# Mutating a minibinder against a chagasin-domain protein

A site made mostly of β-strands poses a problem of both chemistry and geometry. Its polar and nonpolar groups lie close together on a fairly rigid frame, and a binder has to make up for the water it displaces from them. Here the site belonged to a proteinase inhibitor I42 chagasin domain-containing protein from Methanotrichaceae, and the binder was a 74-residue miniprotein. All structures and binding effects below came from computation, not from measurement.

Target sequence: MEFTLSLESNPTTGYVWEATFDRAFLELKKKEFKESDGESVGSGGIETLTFVPIKAGRTEITMVHKRQWENIPLERRSFPIQITK

Starting binder: GPDHDYLLIQELDEDGNVRGLILVDEDGRQVTIPDVGLSPEEQERFLRRQIVERGRARTPEELERAVERILRDL

Structure prediction before any mutation:
């Protein structure tokens, strides 16, 4: 069984979301992007990350919005979570 | 073994208190209860509606059991 986190993104800017997490608790299955509106090129959309829980318990997912070649992110979002199975 | 009929992910604050929920039913349908200042009563009402809309409870007794189990994990 899997769950998703969704975040606003505009990959035409070079900024993507990258996830950091404890692999003892979580597996990242996939990351997808879906444009919000098909009428405008480069209007942005939603990045959806699909996680599979491996182990129940407390852990944290850190999402970093950055360009892959840069170290300083545009933003970071922390998702401290309790996984119950 | 017996399967759980849902996956529950609790988003926590810095003190370890629950501030949001992600519920995934056995069909893989996901609901996120947002951290936008819903009272406990509003969170319960939202949860009850989601259980009914997803067909996870057909009788009032099933609904109360499902709600009680999820709220206990909170």
């Amino acid at each position: 069984m899997e769950f998703t986190l969704s975040l606003e993104s505009n990959p035409t800017t070079g900024y993507v979301w990258e996830a950091t997490f404890d692999r003892a608790f979580l597996e990242l299955k996939k990351k997808e992007f879906k444009e919000s509106d098909g009428e405008s090129v480069g209007s942005g959309g939603i990045e959806t990350l699909t996680f599979v829980p491996i182990k129940a318990g407390r852990t944290e997912i850190t999402m970093v919005h950055k360009r892959q070649w840069e170290n300083i992110p545009l933003e970071r979002r922390s998702f401290p979570i309790q996984i119950t199975k | 073994g017996p399967d759980h009929d849902y996956l529950l992910i609790q988003e926590l604050d810095e003190d370890g208190n629950v501030r949001g929920l992600i519920l995934v039913d056995e069909d893989g349908r996901q609901v996120t209860i947002p951290d936008v200042g819903l009272s406990p009563e509003e969170q319960e009402r939202f949860l009850r509606r989601q259980i009914v809309e997803r067909g996870r409870a057909r009788t009032p007794e099933e609904l109360e059991r499902a709600v009680e189990r999820i709220l206990r994990d909170l």

A script chose the mutations, always in the binder. Each variant was built from and compared with the working design, meaning the best design up to that point.

## 1. Tyr6 to Phe, Glu11 to Ile

Tyr6 lay in a loop and Glu11 in the first strand. Neither had assignable contacts, because the starting binder could not be placed reliably on the target. The variant was predicted to bind better and became the working design.

Phe6 now grazed target Met1, and Ile11 brushed target Phe79, Pro80 and Ile81. Removing a hydroxyl and a charge near these nonpolar residues may have made them cheaper to approach, though the two effects could not be separated.

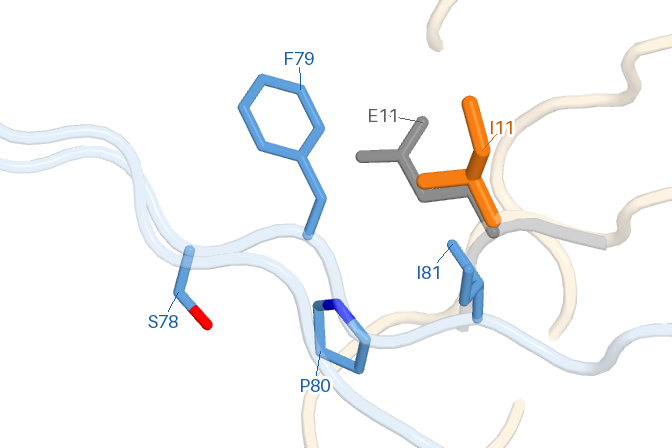
Glu11 to Ile near target Ser78, Phe79, Pro80 and Ile81, with the old side chain gray, the new one orange and target residues blue. The close-ups each come from a single predicted structure, whose polar contacts are dashed; the description keeps to bonds found in a majority of the models.

## 2. Ile22 to Val, Arg54 to Lys

Ile22, in the second strand, rested against target Phe3, while Arg54, in the first helix, had no consistent partner on the target. The pair came out far behind in the prediction and was dropped.

No dependable binding geometry remained. Valine is one carbon smaller than isoleucine and may have covered the Phe3 ring less well, although Lys54 could also have contributed.

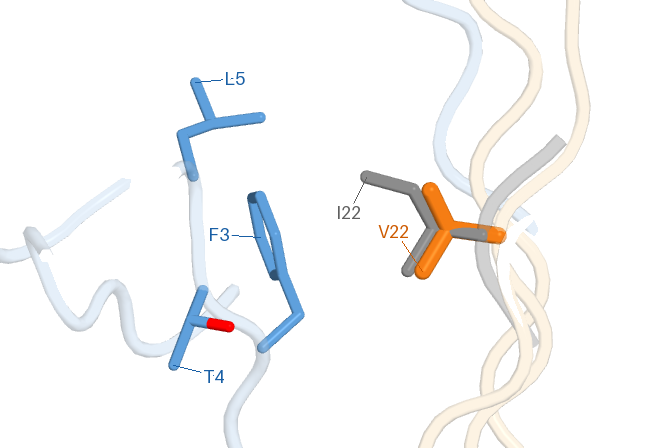
Ile22 to Val beside target Phe3, Thr4 and Leu5.

## 3. Leu7 to Val, Gln10 to Met

In the first strand, Leu7 nestled among target Met1, Phe3 and Pro53, and Gln10 formed a backbone-to-backbone hydrogen bond with target Gln82. Predicted binding was far worse, so the working design stood.

The binder's position became uncertain. Methionine can offer the same backbone bond as glutamine, so suspicion fell more on valine, which may have been too short for the nonpolar cluster.

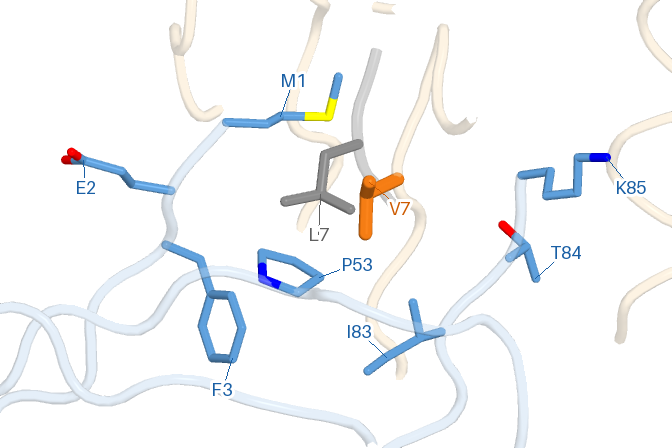
Leu7 to Val among target residues including Met1, Phe3 and Pro53.

## 4. His4 to Trp, Leu7 to His

The loop residue His4 made no lasting target contact, whereas Leu7 lay against target Met1, Phe3 and Pro53. This variant was predicted to bind far worse and was set aside.

It yielded no trustworthy complex. Histidine's polar ring probably suited those greasy neighbours poorly, though an effect of the bulky Trp4 could not be excluded.

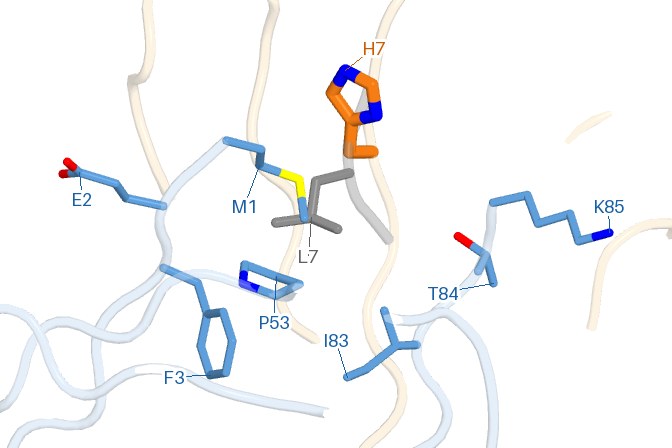
Leu7 to His, with target Met1, Phe3, Pro53 and Ile83 in view.

## 5. Leu7 to Met, Leu12 to Tyr

Leu7 met target Met1, Phe3 and Pro53. Farther along the strand, Leu12 leaned on target Arg58, Pro80 and Ile81 and paired its backbone with Pro80. The variant came out behind in the prediction and was not kept.

Its contacts could not be read reliably. Methionine is nonpolar but more flexible than leucine, and tyrosine is larger, so shape may have mattered at either position.

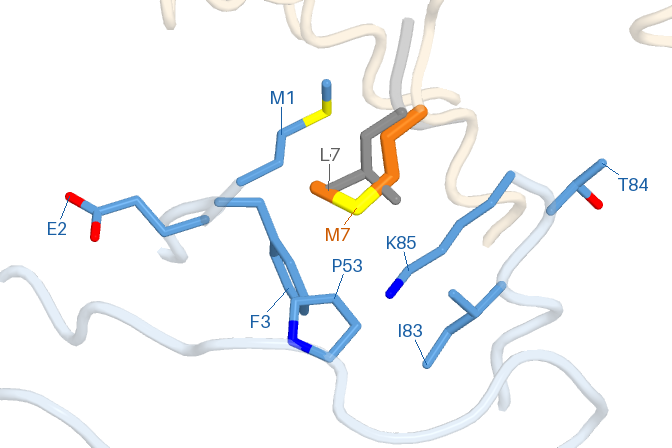
Leu7 to Met near target Met1, Phe3 and Pro53.

## 6. Leu7 to Ser, Gln10 to Leu

These mutations replaced the leucine beside target Met1, Phe3 and Pro53 and the glutamine whose backbone bonded to target Gln82. The prediction put the variant far behind, and it was discarded.

The binder had no well-defined placement. A small, polar serine would be expected to leave the nonpolar cluster uncovered. The part played by Leu10 remained unknown.

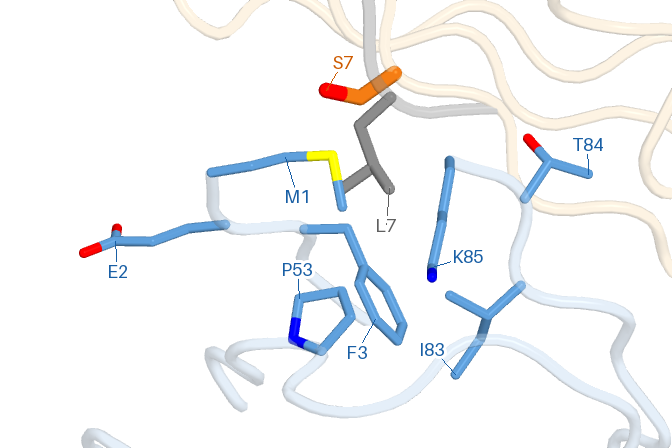
Leu7 to Ser, shown with target Met1, Phe3 and Pro53.

## 7. Ile9 to Leu, Ile70 to Ser

Ile9, in the first strand, sat against target Phe3, Ile81 and Ile83, while Ile70, in the second helix, only skimmed target Thr84. The variant was predicted to bind far worse, and neither mutation was retained.

No reliable arrangement emerged. Leucine's different branching may have spoiled the fit at position 9, or serine may have weakened the helix's packing within the binder.

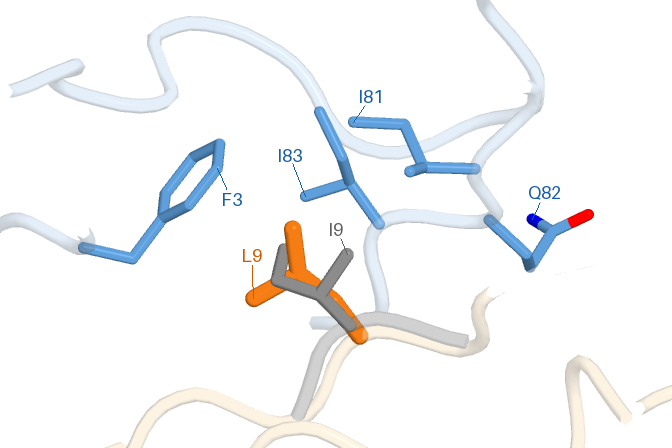
Ile9 to Leu beside target Phe3, Ile81, Gln82 and Ile83.

## 8. Gln50 to Tyr, Pro60 to Val

Neither Gln50, in the first helix, nor Pro60, in the second, touched the target consistently. This variant came out far ahead in the prediction, and both mutations joined Phe6 and Ile11 in the working design.

Tyr50 and Val60 had no regular target partners either, so direct contacts did not explain the gain. One or both may have steadied the binder's fold. Elsewhere, binder Arg54 now reached the backbone of target Lys85.

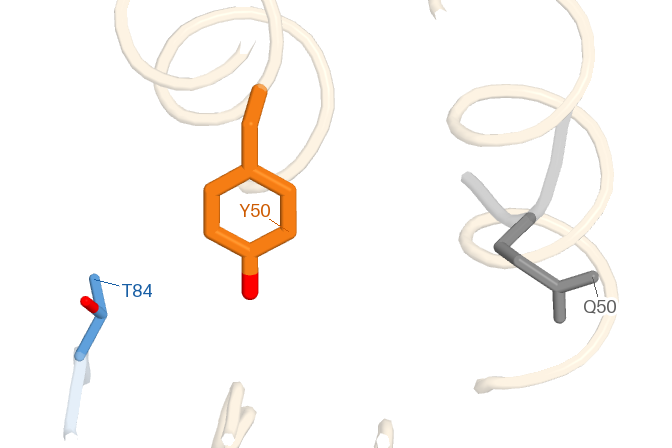
Gln50 to Tyr with target Thr84, the old binder superimposed on the new pose.

## 9. Asp5 to Pro, Ile9 to Leu

Asp5, in a loop, lightly touched target Met1, and Ile9 fitted against target Phe3, Ile81 and Ile83. The result was predicted to bind far worse and was not carried forward.

Pro5 still grazed Met1, but Leu9 kept only Phe3, losing both target isoleucines. Together with variant 7, this suggested that isoleucine's shape mattered for spanning the two target strands, although Leu9 was never tested alone.

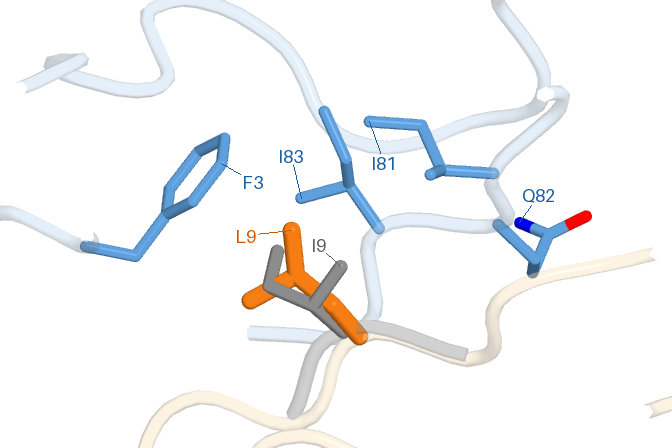
Ile9 to Leu, drawn with target Phe3, Ile81, Gln82 and Ile83.

## 10. Glu26 to Asp, Arg54 to Gln

The loop residue Glu26 brushed target Met1, and Arg54 hydrogen-bonded to the backbone of target Lys85. Predicted binding was about the same, and the working design stayed as it was.

Asp26 preserved the charge and the glancing contact, while Gln54 had no lasting hold on the target. The arginine's hydrogen bond therefore seemed to contribute little.

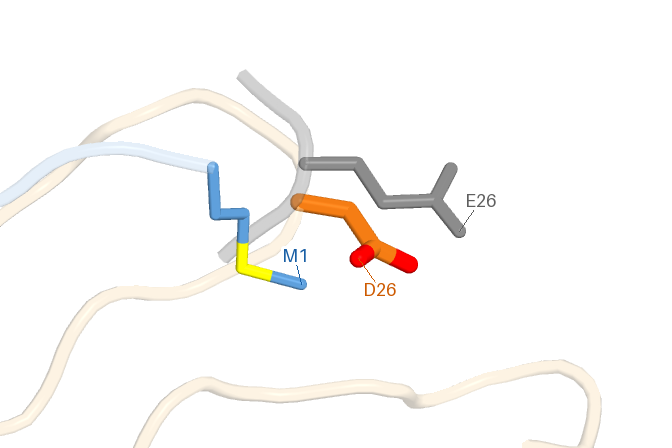
Glu26 to Asp near target Met1.

## 11. Phe6 to Tyr, Gln30 to Leu

Phe6 made light contact with target Met1, Thr84 and Lys85. Gln30, in the third strand, hydrogen-bonded to the backbone and side chain of target Thr4. The variant fell far behind in the prediction and was dropped.

The complex could no longer be modelled with confidence. Leucine's side chain cannot form the amide's hydrogen bonds, a plausible cause, but restoring Tyr6 also undid part of variant 1.

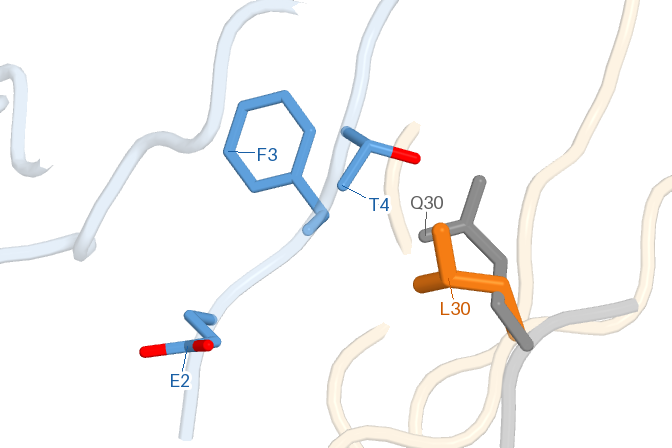
Gln30 to Leu near target Glu2, Phe3 and Thr4, the variant superimposed on the earlier design's pose.

## 12. Leu8 to Ala, Asp25 to Gln

Leu8, in the first strand, lay against target Thr84 and shared a backbone hydrogen bond with it. Asp25, in the second strand, just reached target Met1. With both changed, the binder was predicted to bind far worse, so neither change was kept.

Ala8 retained the backbone bond but lost the side-chain packing, while Gln25 still skimmed Met1. The missing bulk at position 8 seemed the likelier cause.

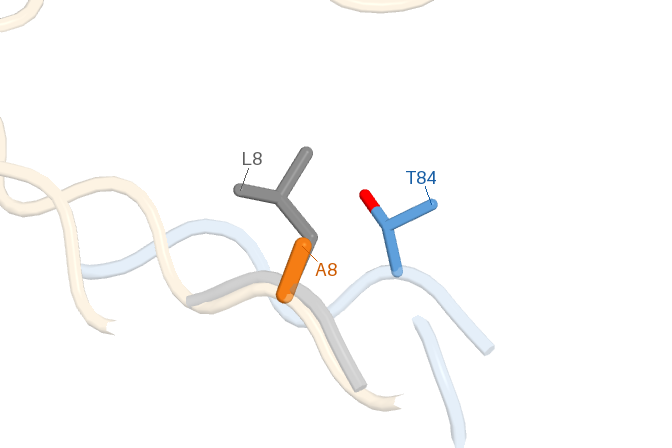
Leu8 to Ala beside target Thr84.

## 13. Phe6 to Leu, Gln10 to Arg

Phe6 grazed target Met1, Thr84 and Lys85, and Gln10 both rested on target Gln82 and paired with its backbone. The variant came out roughly level in the prediction and did not replace the working design.

Leu6 made the same light contacts. Arg10 kept the backbone bond and traded the Gln82 packing for a hydrogen bond to target Thr84, suggesting some freedom in this side chain.

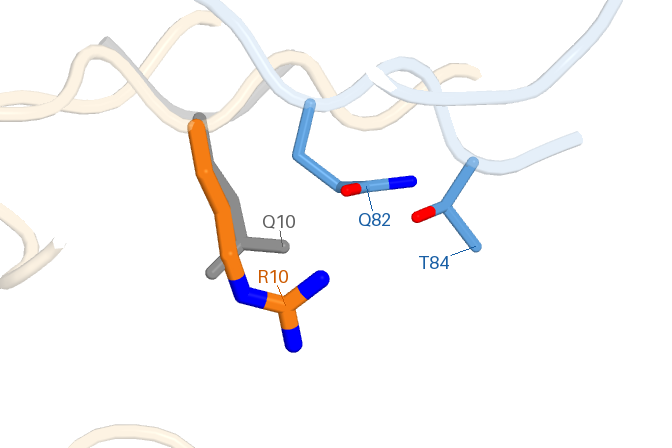
Gln10 to Arg with target Gln82 and Thr84.

## 14. Leu7 to Lys, Ile9 to Trp

Both original residues touched target Phe3, with Leu7 also meeting target Met1 and Pro53, and Ile9 meeting target Ile81 and Ile83. Binding was predicted to be far worse, and the pair was rejected.

No credible placement was found. A charge beside nonpolar residues, or a large indole in a space fitted by isoleucine, could each have disrupted the interface.

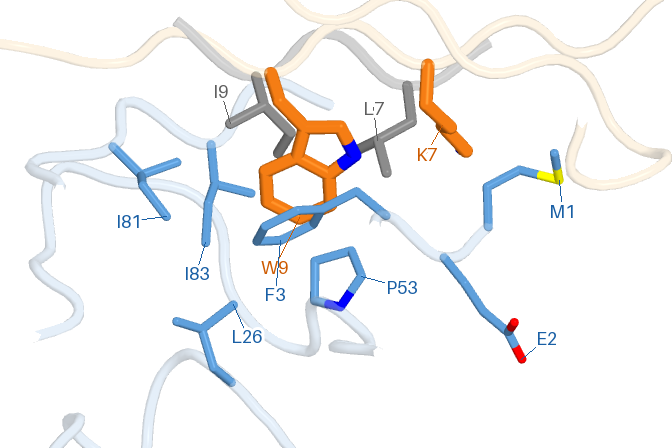
Leu7 to Lys and Ile9 to Trp near target Met1, Phe3, Pro53, Ile81 and Ile83.

## 15. Ile11 to Val, Arg54 to Val

Ile11 lightly touched target Phe79, Pro80 and Ile81, while Arg54 bonded to the backbone of target Lys85. The prediction was essentially unchanged, and the working design was retained.

Val11 brushed the same residues, so a smaller nonpolar group apparently sufficed. Val54 lost the hydrogen bond, and binder Gln10 no longer rested against target Gln82. As variants 10 and 13 had suggested, both contacts looked dispensable.

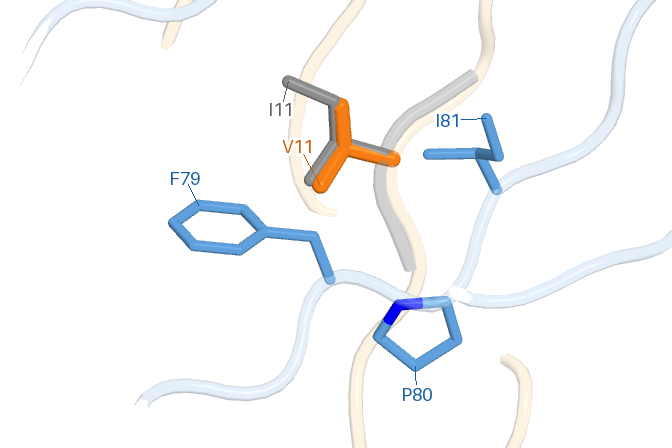
Ile11 to Val near target Phe79, Pro80 and Ile81.

## 16. Leu12 to Met, Tyr50 to Thr

Leu12 contacted target Arg58, Pro80 and Ile81 and bonded to the Pro80 backbone, whereas Tyr50 had no persistent target contact. This variant landed far behind in the prediction and was set aside.

The binder docked differently, with Met12 pairing with the backbone of target Glu2 and lying against target Thr4. The mutations may have removed an anchor at position 12, internal support from Tyr50, or both.

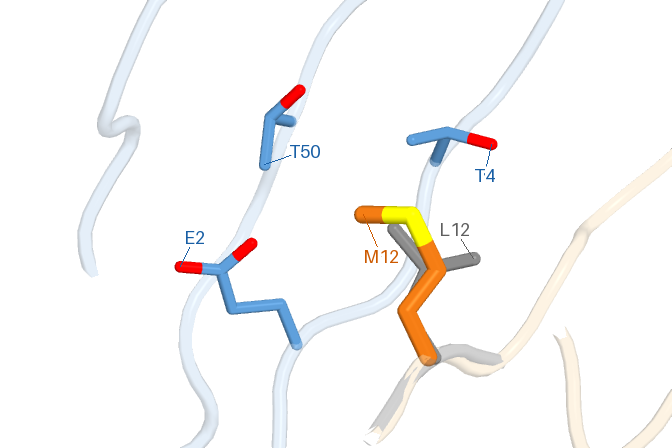
Leu12 to Met with target Glu2, Thr4 and Thr50, the old binder superimposed on the new pose.

## 17. Leu8 to Asn, Val24 to Phe

Leu8 engaged target Thr84 through both backbone and side chain, and Val24, in the second strand, sat against target Phe3. The variant was predicted to bind far worse and went no further.

Its binding mode was unresolved. Asparagine is polar and generally favors strands less than leucine, while phenylalanine may have crowded Phe3. Either could have accounted for the loss.

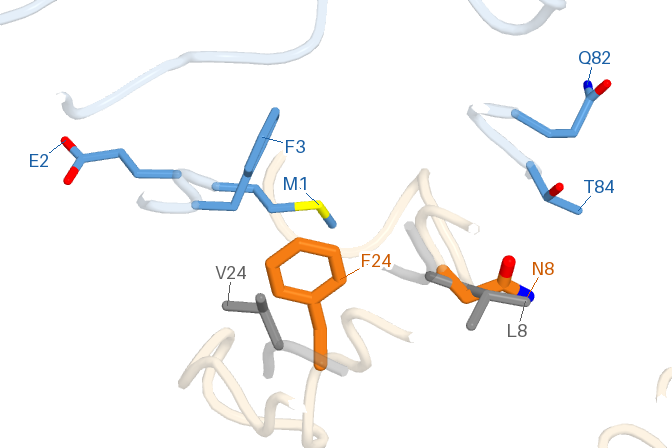
Leu8 to Asn and Val24 to Phe near target Met1, Phe3, Gln82 and Thr84.

## 18. Asp25 to Glu, Gln30 to Tyr

Asp25 made glancing contact with target Met1, and Gln30 hydrogen-bonded to target Thr4. In the prediction the pair came out far behind, leaving the working design in place.

The new contacts were too uncertain to assign. Tyrosine probably could not reproduce the amide's bonding geometry, consistent with variant 11. However, both variants that altered Asp25 also lost ground, so that position could not be dismissed.

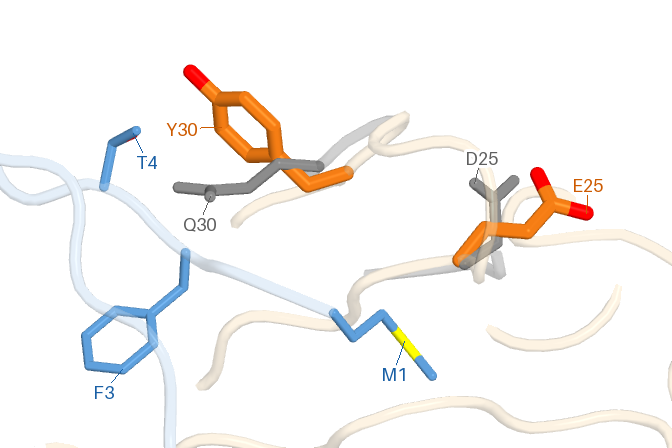
Gln30 to Tyr and Asp25 to Glu near target Met1, Phe3 and Thr4, the variant superimposed on the earlier design's pose.

## 19. Phe6 to Val, Ile22 to Gln

Phe6 skimmed target Met1, Thr84 and Lys85, while Ile22 leaned on target Phe3. The variant was predicted to bind far worse and was not adopted.

The binder shifted, leaving Val6 grazing only Lys85 and Gln22 hydrogen-bonded to the backbone of target Thr4. Binder Leu7, Ile9 and Gln10 lost their packing against target Phe3, Ile81 and Gln82, respectively. The new polar bond apparently did not repay these losses.

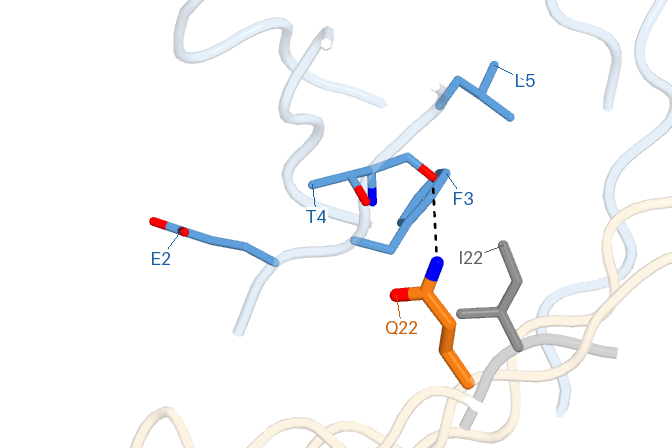
Ile22 to Gln beside target Glu2, Phe3, Thr4 and Leu5.

## The final design

Variant 8 was the best design overall, carrying Tyr6 to Phe, Glu11 to Ile, Gln50 to Tyr and Pro60 to Val. It was predicted to bind far better than the starting binder, and its interface was modelled with confidence.

Final sequence: GPDHDFLLIQILDEDGNVRGLILVDEDGRQVTIPDVGLSPEEQERFLRRYIVERGRARTVEELERAVERILRDL

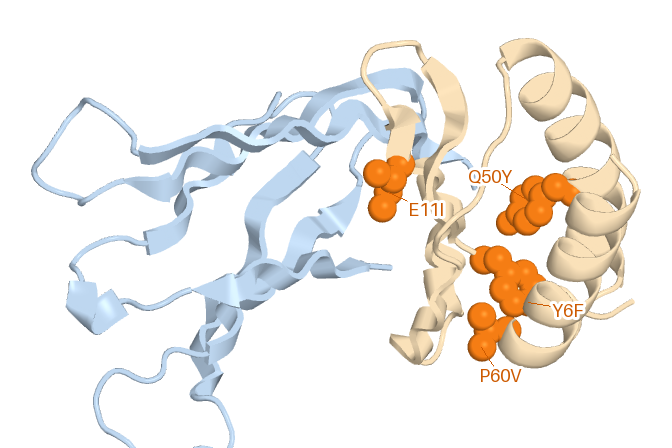
The whole final complex, with the target pale blue, the binder pale orange and side chains that differ from the start as orange spheres.

## What this target wants from a binder

The predictions favored a binder strand paired with the target's C-terminal strand, with backbone hydrogen bonds from binder positions 8, 10 and 12 to target Thr84, Gln82 and Pro80. Because mutations always came in pairs, the preferences for individual side chains remained inferences.

Branched aliphatic residues carried the modelled interface. Binder Leu7, Ile9, Ile22 and Val24 surrounded target Phe3, with Ile9 also reaching target Ile81 and Ile83. Binder Leu8 covered target Thr84, and Leu12 met target Arg58, Pro80 and Ile81. At binder position 30, the favored residue was a glutamine able to hydrogen-bond to target Thr4.

The binder's periphery allowed more choice: Phe or Leu at 6, Gln or Arg at 10, Ile or Val at 11, Glu or Asp at 26, and Arg, Gln or Val at 54. Tyr50 and Val60 were strongly favored as a pair, perhaps through the fold.

The predictions argued against putting polar or charged groups into the cluster around target Phe3, shrinking the aliphatic anchors or swapping them for aromatics, and giving up the amide of binder Gln30. Even conservative replacements at binder positions 7, 9 and 22 appeared only in variants predicted to bind worse, so a close match of shape seemed to be needed along with hydrophobicity.